# Substitutions in an antibody Fv against ferrous iron transport protein A

The target is ferrous iron transport protein A from Sedimentisphaera, possibly a single domain of it.

Target sequence: MKLTEVPAGKICTIKSISAEDRYLKRFVEMGLRAGACVKVLRFAPLGDPIEVKLGNAFISIRCENAGNIEVDLADISN

Starting Fv, numbered sequentially along each chain: VH: EVQLVESGGGLVQPGGSLRLSCAASGFTFSEAAMVWVRQAPGKGLEWVAFILYDGSEKYYADTMKGRFTISRDNSKNTLYLQMNSLRAEDTAVYYCTRINSEDSSFGVWGQGTLVTVSS VL: DIQMTQSPSSLSASVGDRVTITCSASSSIYTVYWYQQKPGKSPKPWIYRTSNLESGVPSRFSGSGSGTDFTLTISSLQPEDFATYYCQHSTYDSVTFGQGTKVEIK

All structures and binding effects described here were computed, and none was measured.

## 1. VH 104, VL 91 and VL 92

The first mutant combined S to E at VH position 104, T to S at VL position 91 and Y to L at VL position 92. Predicted affinity fell sharply against the starting design, which remained the reference. VH S104 had hydrogen-bonded to the backbone of target P45 and G47, and VL Y92 had packed against target D48 and R62. The mutant could not be placed reliably, so its contacts were unknown.

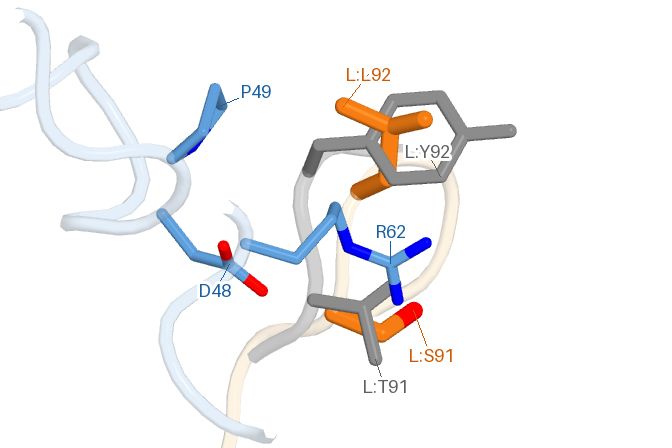
VL Y92L and T91S overlaid on the reference pose near target D48 and R62, with old side chains gray, new ones orange and target residues blue. Here and below, any dashes link polar atoms that lie close in one sampled model; the text follows the consensus of the predictions, so the two can differ.

## 2. VH 104, VL 30 and VL 93

With S to K at VH position 104, Y to F at VL position 30 and D to S at VL position 93, computed binding went down. No dependable pose emerged. Phenylalanine kept the ring that VL Y30 had laid against target T4 and C63, but lysine may have been too long to reproduce serine's backbone hydrogen bonds.

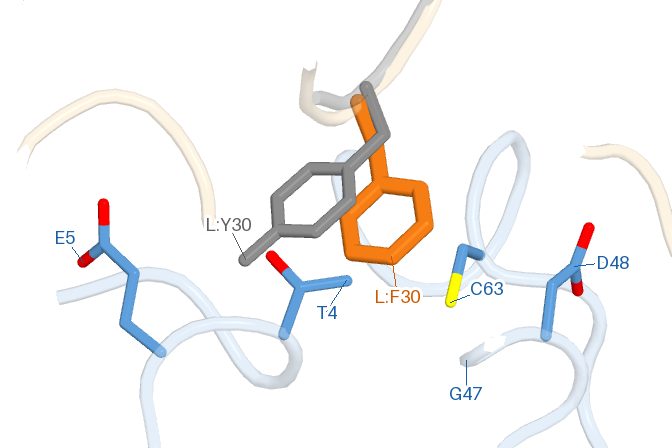
VL Y30F superimposed on the reference pose beside target T4 and C63.

## 3. VH 50, VH 106 and VL 92

This mutant carried F to G at VH position 50, F to I at VH position 106 and Y to G at VL position 92. It was predicted to bind far more weakly, and its placement was uncertain. VH F50 had covered target P45 and L46, a nonpolar loop segment that glycine has no side chain to bury.

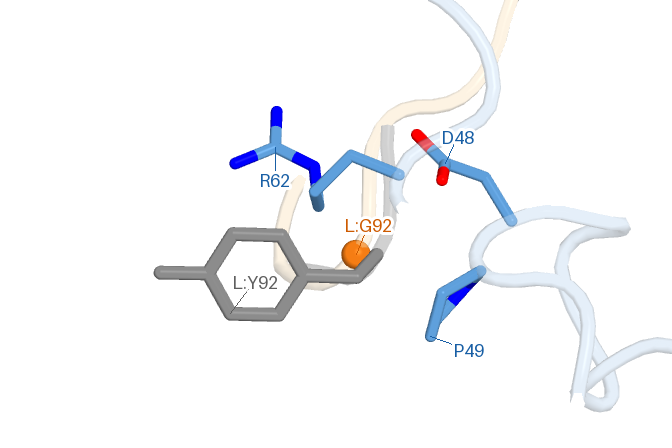
VL Y92G laid onto the reference pose near target D48 and R62.

## 4. VH 104, VL 49 and VL 90

Predicted affinity fell steeply with S to F at VH position 104, R to W at VL position 49 and S to W at VL position 90. VL R49 had rested on target F43, and VL S90 on target L46. Large rings replacing two serines could have crowded the target loop, though there was no trustworthy pose to confirm it.

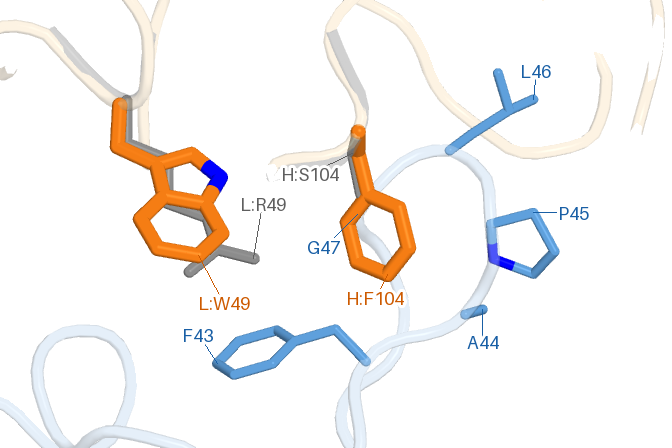
VH S104F and VL R49W overlaid on the reference pose along target F43 to G47.

## 5. VH 50, VH 52 and VL 95

The substitutions were F to D at VH position 50, L to F at VH position 52 and V to A at VL position 95. Computed binding went down a long way, leaving the pose unresolved. VH F50 and VL V95 had both packed on target L46, so adding a charge and trimming the valine plausibly spoiled its nonpolar surroundings.

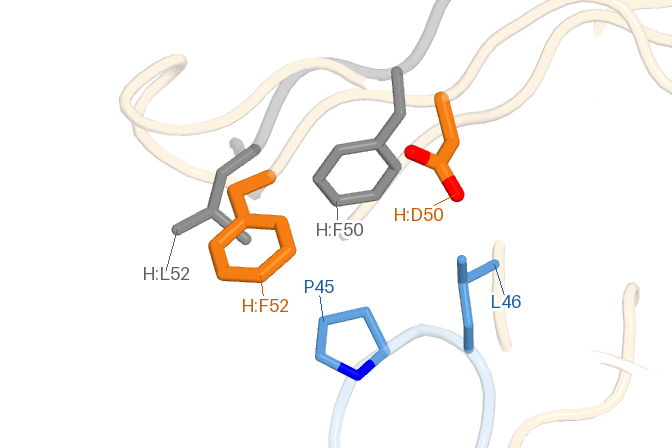
VH F50D and L52F with target P45 and L46.

## 6. VL 30, VL 49 and VL 90

In VL, Y to F at position 30, R to Y at position 49 and S to K at position 90 gave a mutant predicted to bind more weakly. Its orientation was unclear. Lysine would be an awkward replacement for the small serine against target L46, but its effect could not be separated from the others.

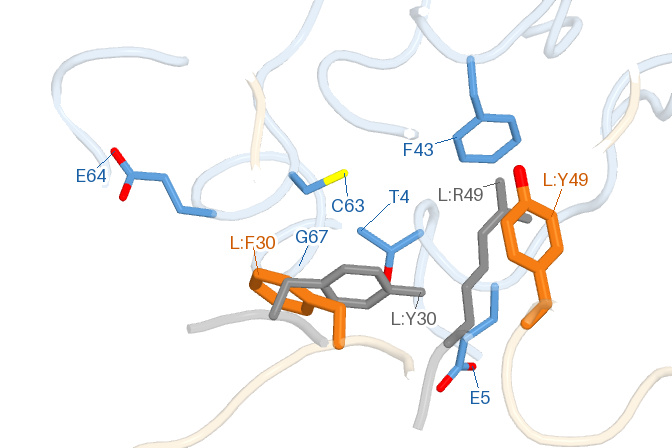
VL Y30F and R49Y near target T4, F43 and C63.

## 7. VH 104, VL 30 and VL 49

Combining S to K at VH position 104, Y to R at VL position 30 and R to Y at VL position 49 made predicted affinity fall heavily. Again no pose was convincing. The original residues had met the target at P45/G47, T4/C63 and F43, respectively, so separate anchors may have been disturbed together.

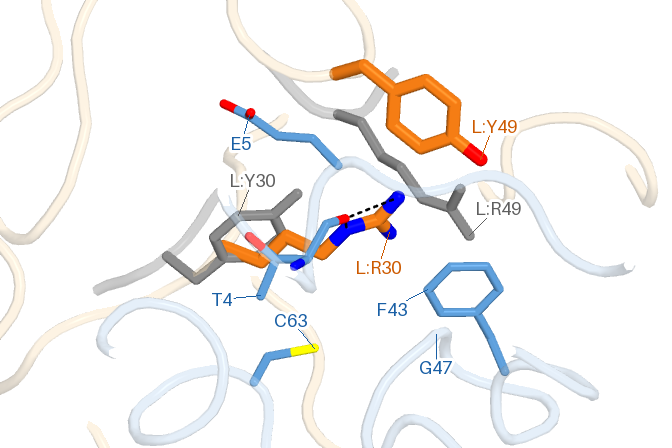
VL Y30R and R49Y beside target T4, F43 and C63.

## 8. VH 104, VL 30 and VL 49

Here S to K at VH position 104 accompanied Y to L at VL position 30 and R to S at VL position 49. Computed binding went far down, with no reliable pose. The smaller VL side chains offered less surface to target T4, C63 and F43, although the VH lysine was also a suspect.

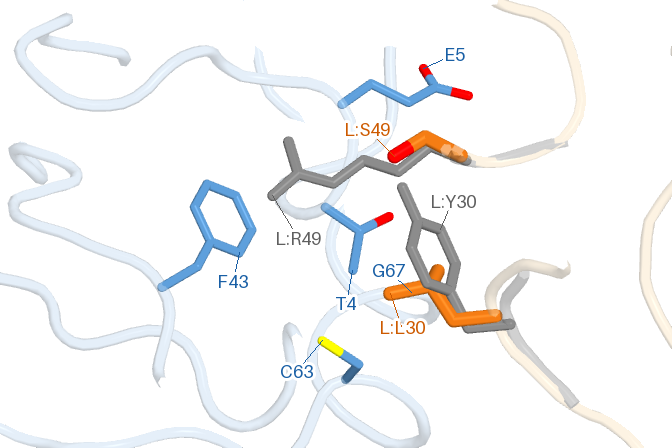
VL Y30L and R49S superimposed on the reference pose near target T4, F43 and C63.

## 9. VL 52

This mutant had one substitution, N to W at VL position 52. It was predicted to bind far more tightly and became the reference.

The asparagine had made no consistent contact. Tryptophan packed against target P7 and L73 and hydrogen-bonded to the backbone of target E5, while VL framework residue Y48 gained contact with P7. The indole probably suited this patch because it combines a broad nonpolar face with a hydrogen-bond donor.

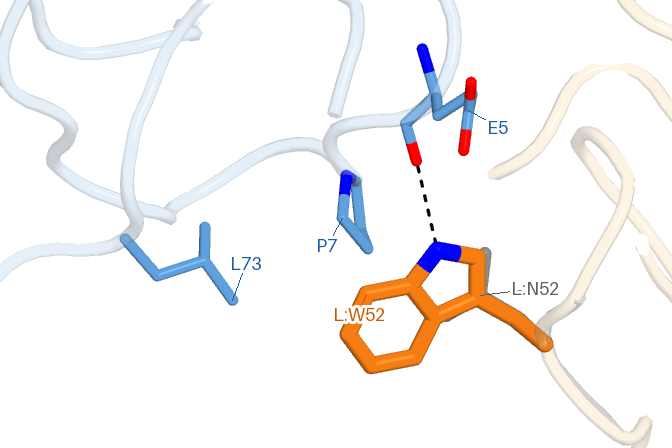
VL N52W with target E5, P7 and L73, the old binder laid onto the new pose.

## 10. VH 99, VL 33 and VL 94

With I to P at VH position 99, Y to R at VL position 33 and S to T at VL position 94, predicted affinity fell. Proline still packed on target P45, and both VL positions remained peripheral. VL S90 lost its packing on target L46, but VH S104 picked that residue up, and VL R49 added contacts with target T4 and V6. These changes did not clearly explain the decline.

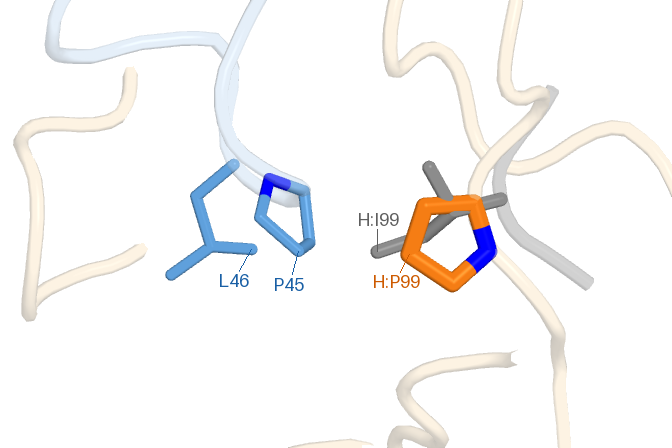
VH I99P next to target P45 and L46.

## 11. VH 106, VL 49 and VL 92

Computed binding went down sharply with F to M at VH position 106, R to S at VL position 49 and Y to V at VL position 92.

In the reference, VL R49 hydrogen-bonded to the backbone of target T4 and packed on target E5 and F43. Serine retained only E5, presumably lacking the reach. VL V92 kept target D48 but lost R62, and VH M106 gave up a faint contact with target L46. New packing of VL W52 on target K10 evidently did not compensate.

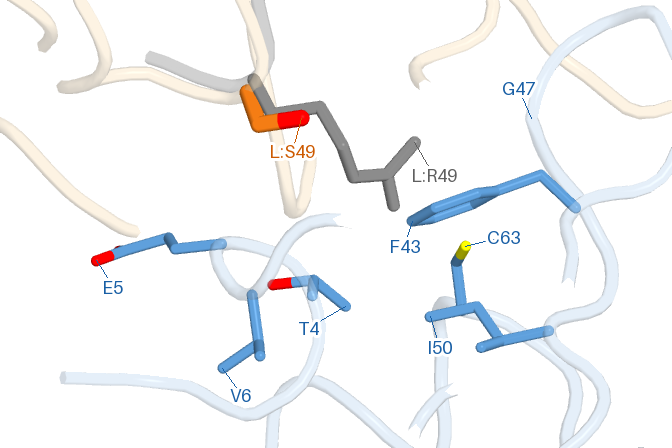
VL R49S among target T4, E5 and F43.

## 12. VH 106, VL 92 and VL 93

A mutant with F to R at VH position 106, Y to G at VL position 92 and D to S at VL position 93 was predicted to bind much more weakly.

VL G92 no longer packed on target D48 or R62, and VH R106 made no lasting contact. Although VL W52 gained target M1 and K10, VH S104 lost its hydrogen bonds to target P45 and G47, and VL V95 lost target L46. A loosened grip on that loop was the likely cost.

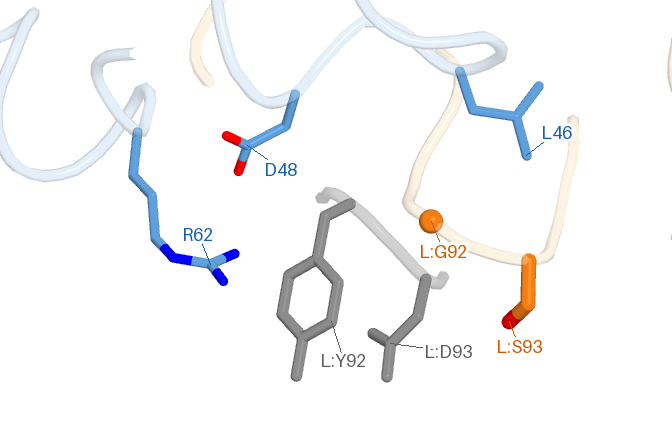
VL Y92G and D93S near target L46, D48 and R62.

## 13. VH 102, VL 31 and VL 92

The next substitutions were E to Q at VH position 102, T to V at VL position 31 and Y to S at VL position 92. Predicted affinity rose, and this mutant became the reference.

Valine turned a glancing contact with target T4 into packing, perhaps helped by a methyl replacing the hydroxyl. VH Q102 stayed marginal near target A8 and F43. VL S92 only brushed target L46, D48 and R62, so the tyrosine's packing was dispensable in this combination. No single substitution could be credited.

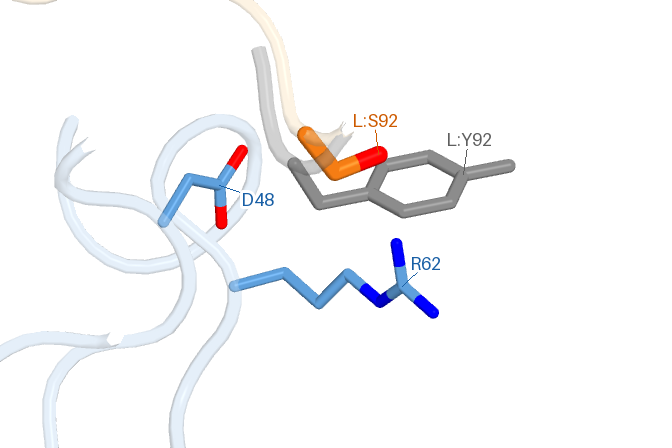
VL Y92S beside target D48 and R62.

## 14. VH 52, VL 50 and VL 93

Computed binding went up with L to S at VH position 52, T to V at VL position 50 and D to R at VL position 93. All three were carried into a new reference.

VL V50 packed on target E5, which threonine had only grazed, and VL Y30 gained target G67. VH S52 gave up leucine's packing on target P45, while VL R93 stayed at the fringe of target L46. The added packing may have outweighed the loss, but the substitutions were not tested separately.

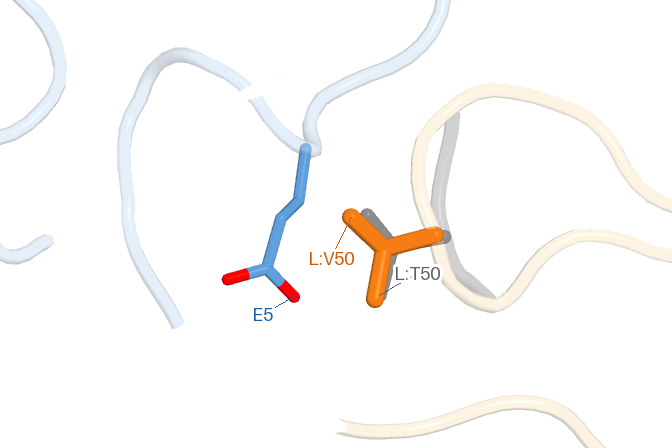
VL T50V next to target E5.

## 15. VH 99, VH 106 and VL 33

This mutant combined I to F at VH position 99, F to L at VH position 106 and Y to A at VL position 33. Predicted affinity fell steeply, so the reference was kept.

The pose shifted. VH F99 only skimmed target P45, where isoleucine had packed, and the other two positions lost their light contacts. VH F50 came off P45, and VH S104 lost its hydrogen bonds to target A44 and P45. VH Q102 gained target F43 and VL R49 gained target P7, but the reshaped pocket apparently held the loop less well.

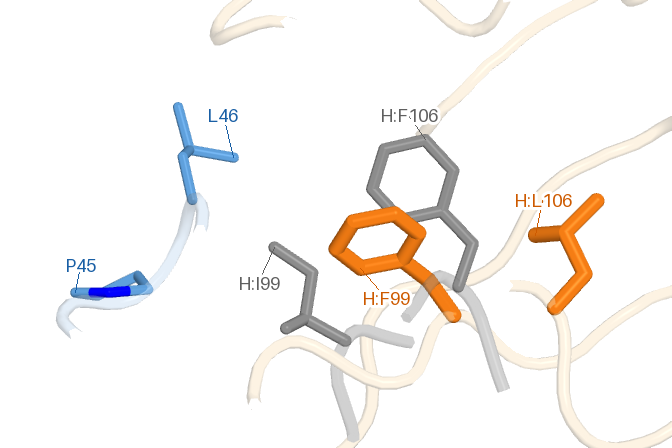
VH I99F and F106L with target P45 and L46.

## The final design and what the target favors

Mutant 14 was the best overall, predicted to bind far more tightly than the start and with a confidently modelled interface. It carried S52 and Q102 in VH, and V31, V50, W52, S92 and R93 in VL.

Final sequences: VH: EVQLVESGGGLVQPGGSLRLSCAASGFTFSEAAMVWVRQAPGKGLEWVAFISYDGSEKYYADTMKGRFTISRDNSKNTLYLQMNSLRAEDTAVYYCTRINSQDSSFGVWGQGTLVTVSS VL: DIQMTQSPSSLSASVGDRVTITCSASSSIYVVYWYQQKPGKSPKPWIYRVSWLESGVPSRFSGSGSGTDFTLTISSLQPEDFATYYCQHSTSRSVTFGQGTKVEIK

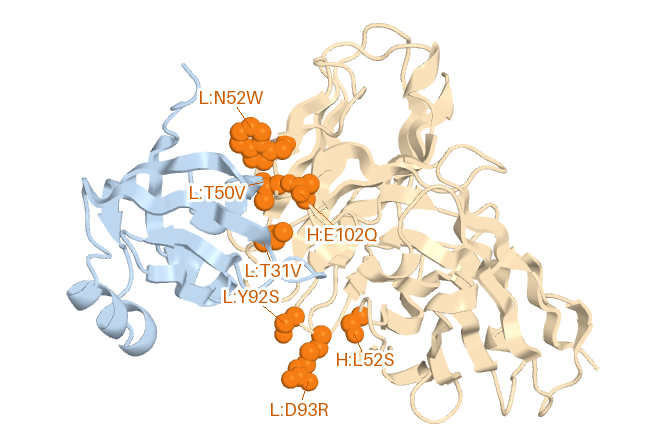
The final complex, with the target pale blue, the binder pale orange and side chains that differ from the start as orange spheres.

The predictions favored a snug, mostly nonpolar pocket for target P45 and L46, formed by VH A33, F50 and I99 with VL S90 and V95. They also favored a small hydrogen-bonding residue at VH 104, where serine engaged the backbone of target A44, P45 and G47.

The clearest preference was for tryptophan at VL 52, which finally covered target M1, P7 and L73 and hydrogen-bonded to the E5 backbone. Nearby, VL R49 supplied a long donor side chain for the backbone of target T4 and G47, and VL Y30 spread its ring over target T4, C63, E64 and G67. Compact valines suited VL 31 and 50, against target C63 and E5. At VL 92, a small polar serine sufficed and ended up hydrogen-bonded to target R62.

The predictions argued against larger residues at VH 104 or VL 90, and against replacing VH F50, VH I99, VL Y30, VL Y33 or VL R49. Every mutant that replaced VH F106 also fared much worse despite its slight target contact, suggesting a role in supporting the pocket. These warnings all came from combined substitutions, so each is tentative for an individual position.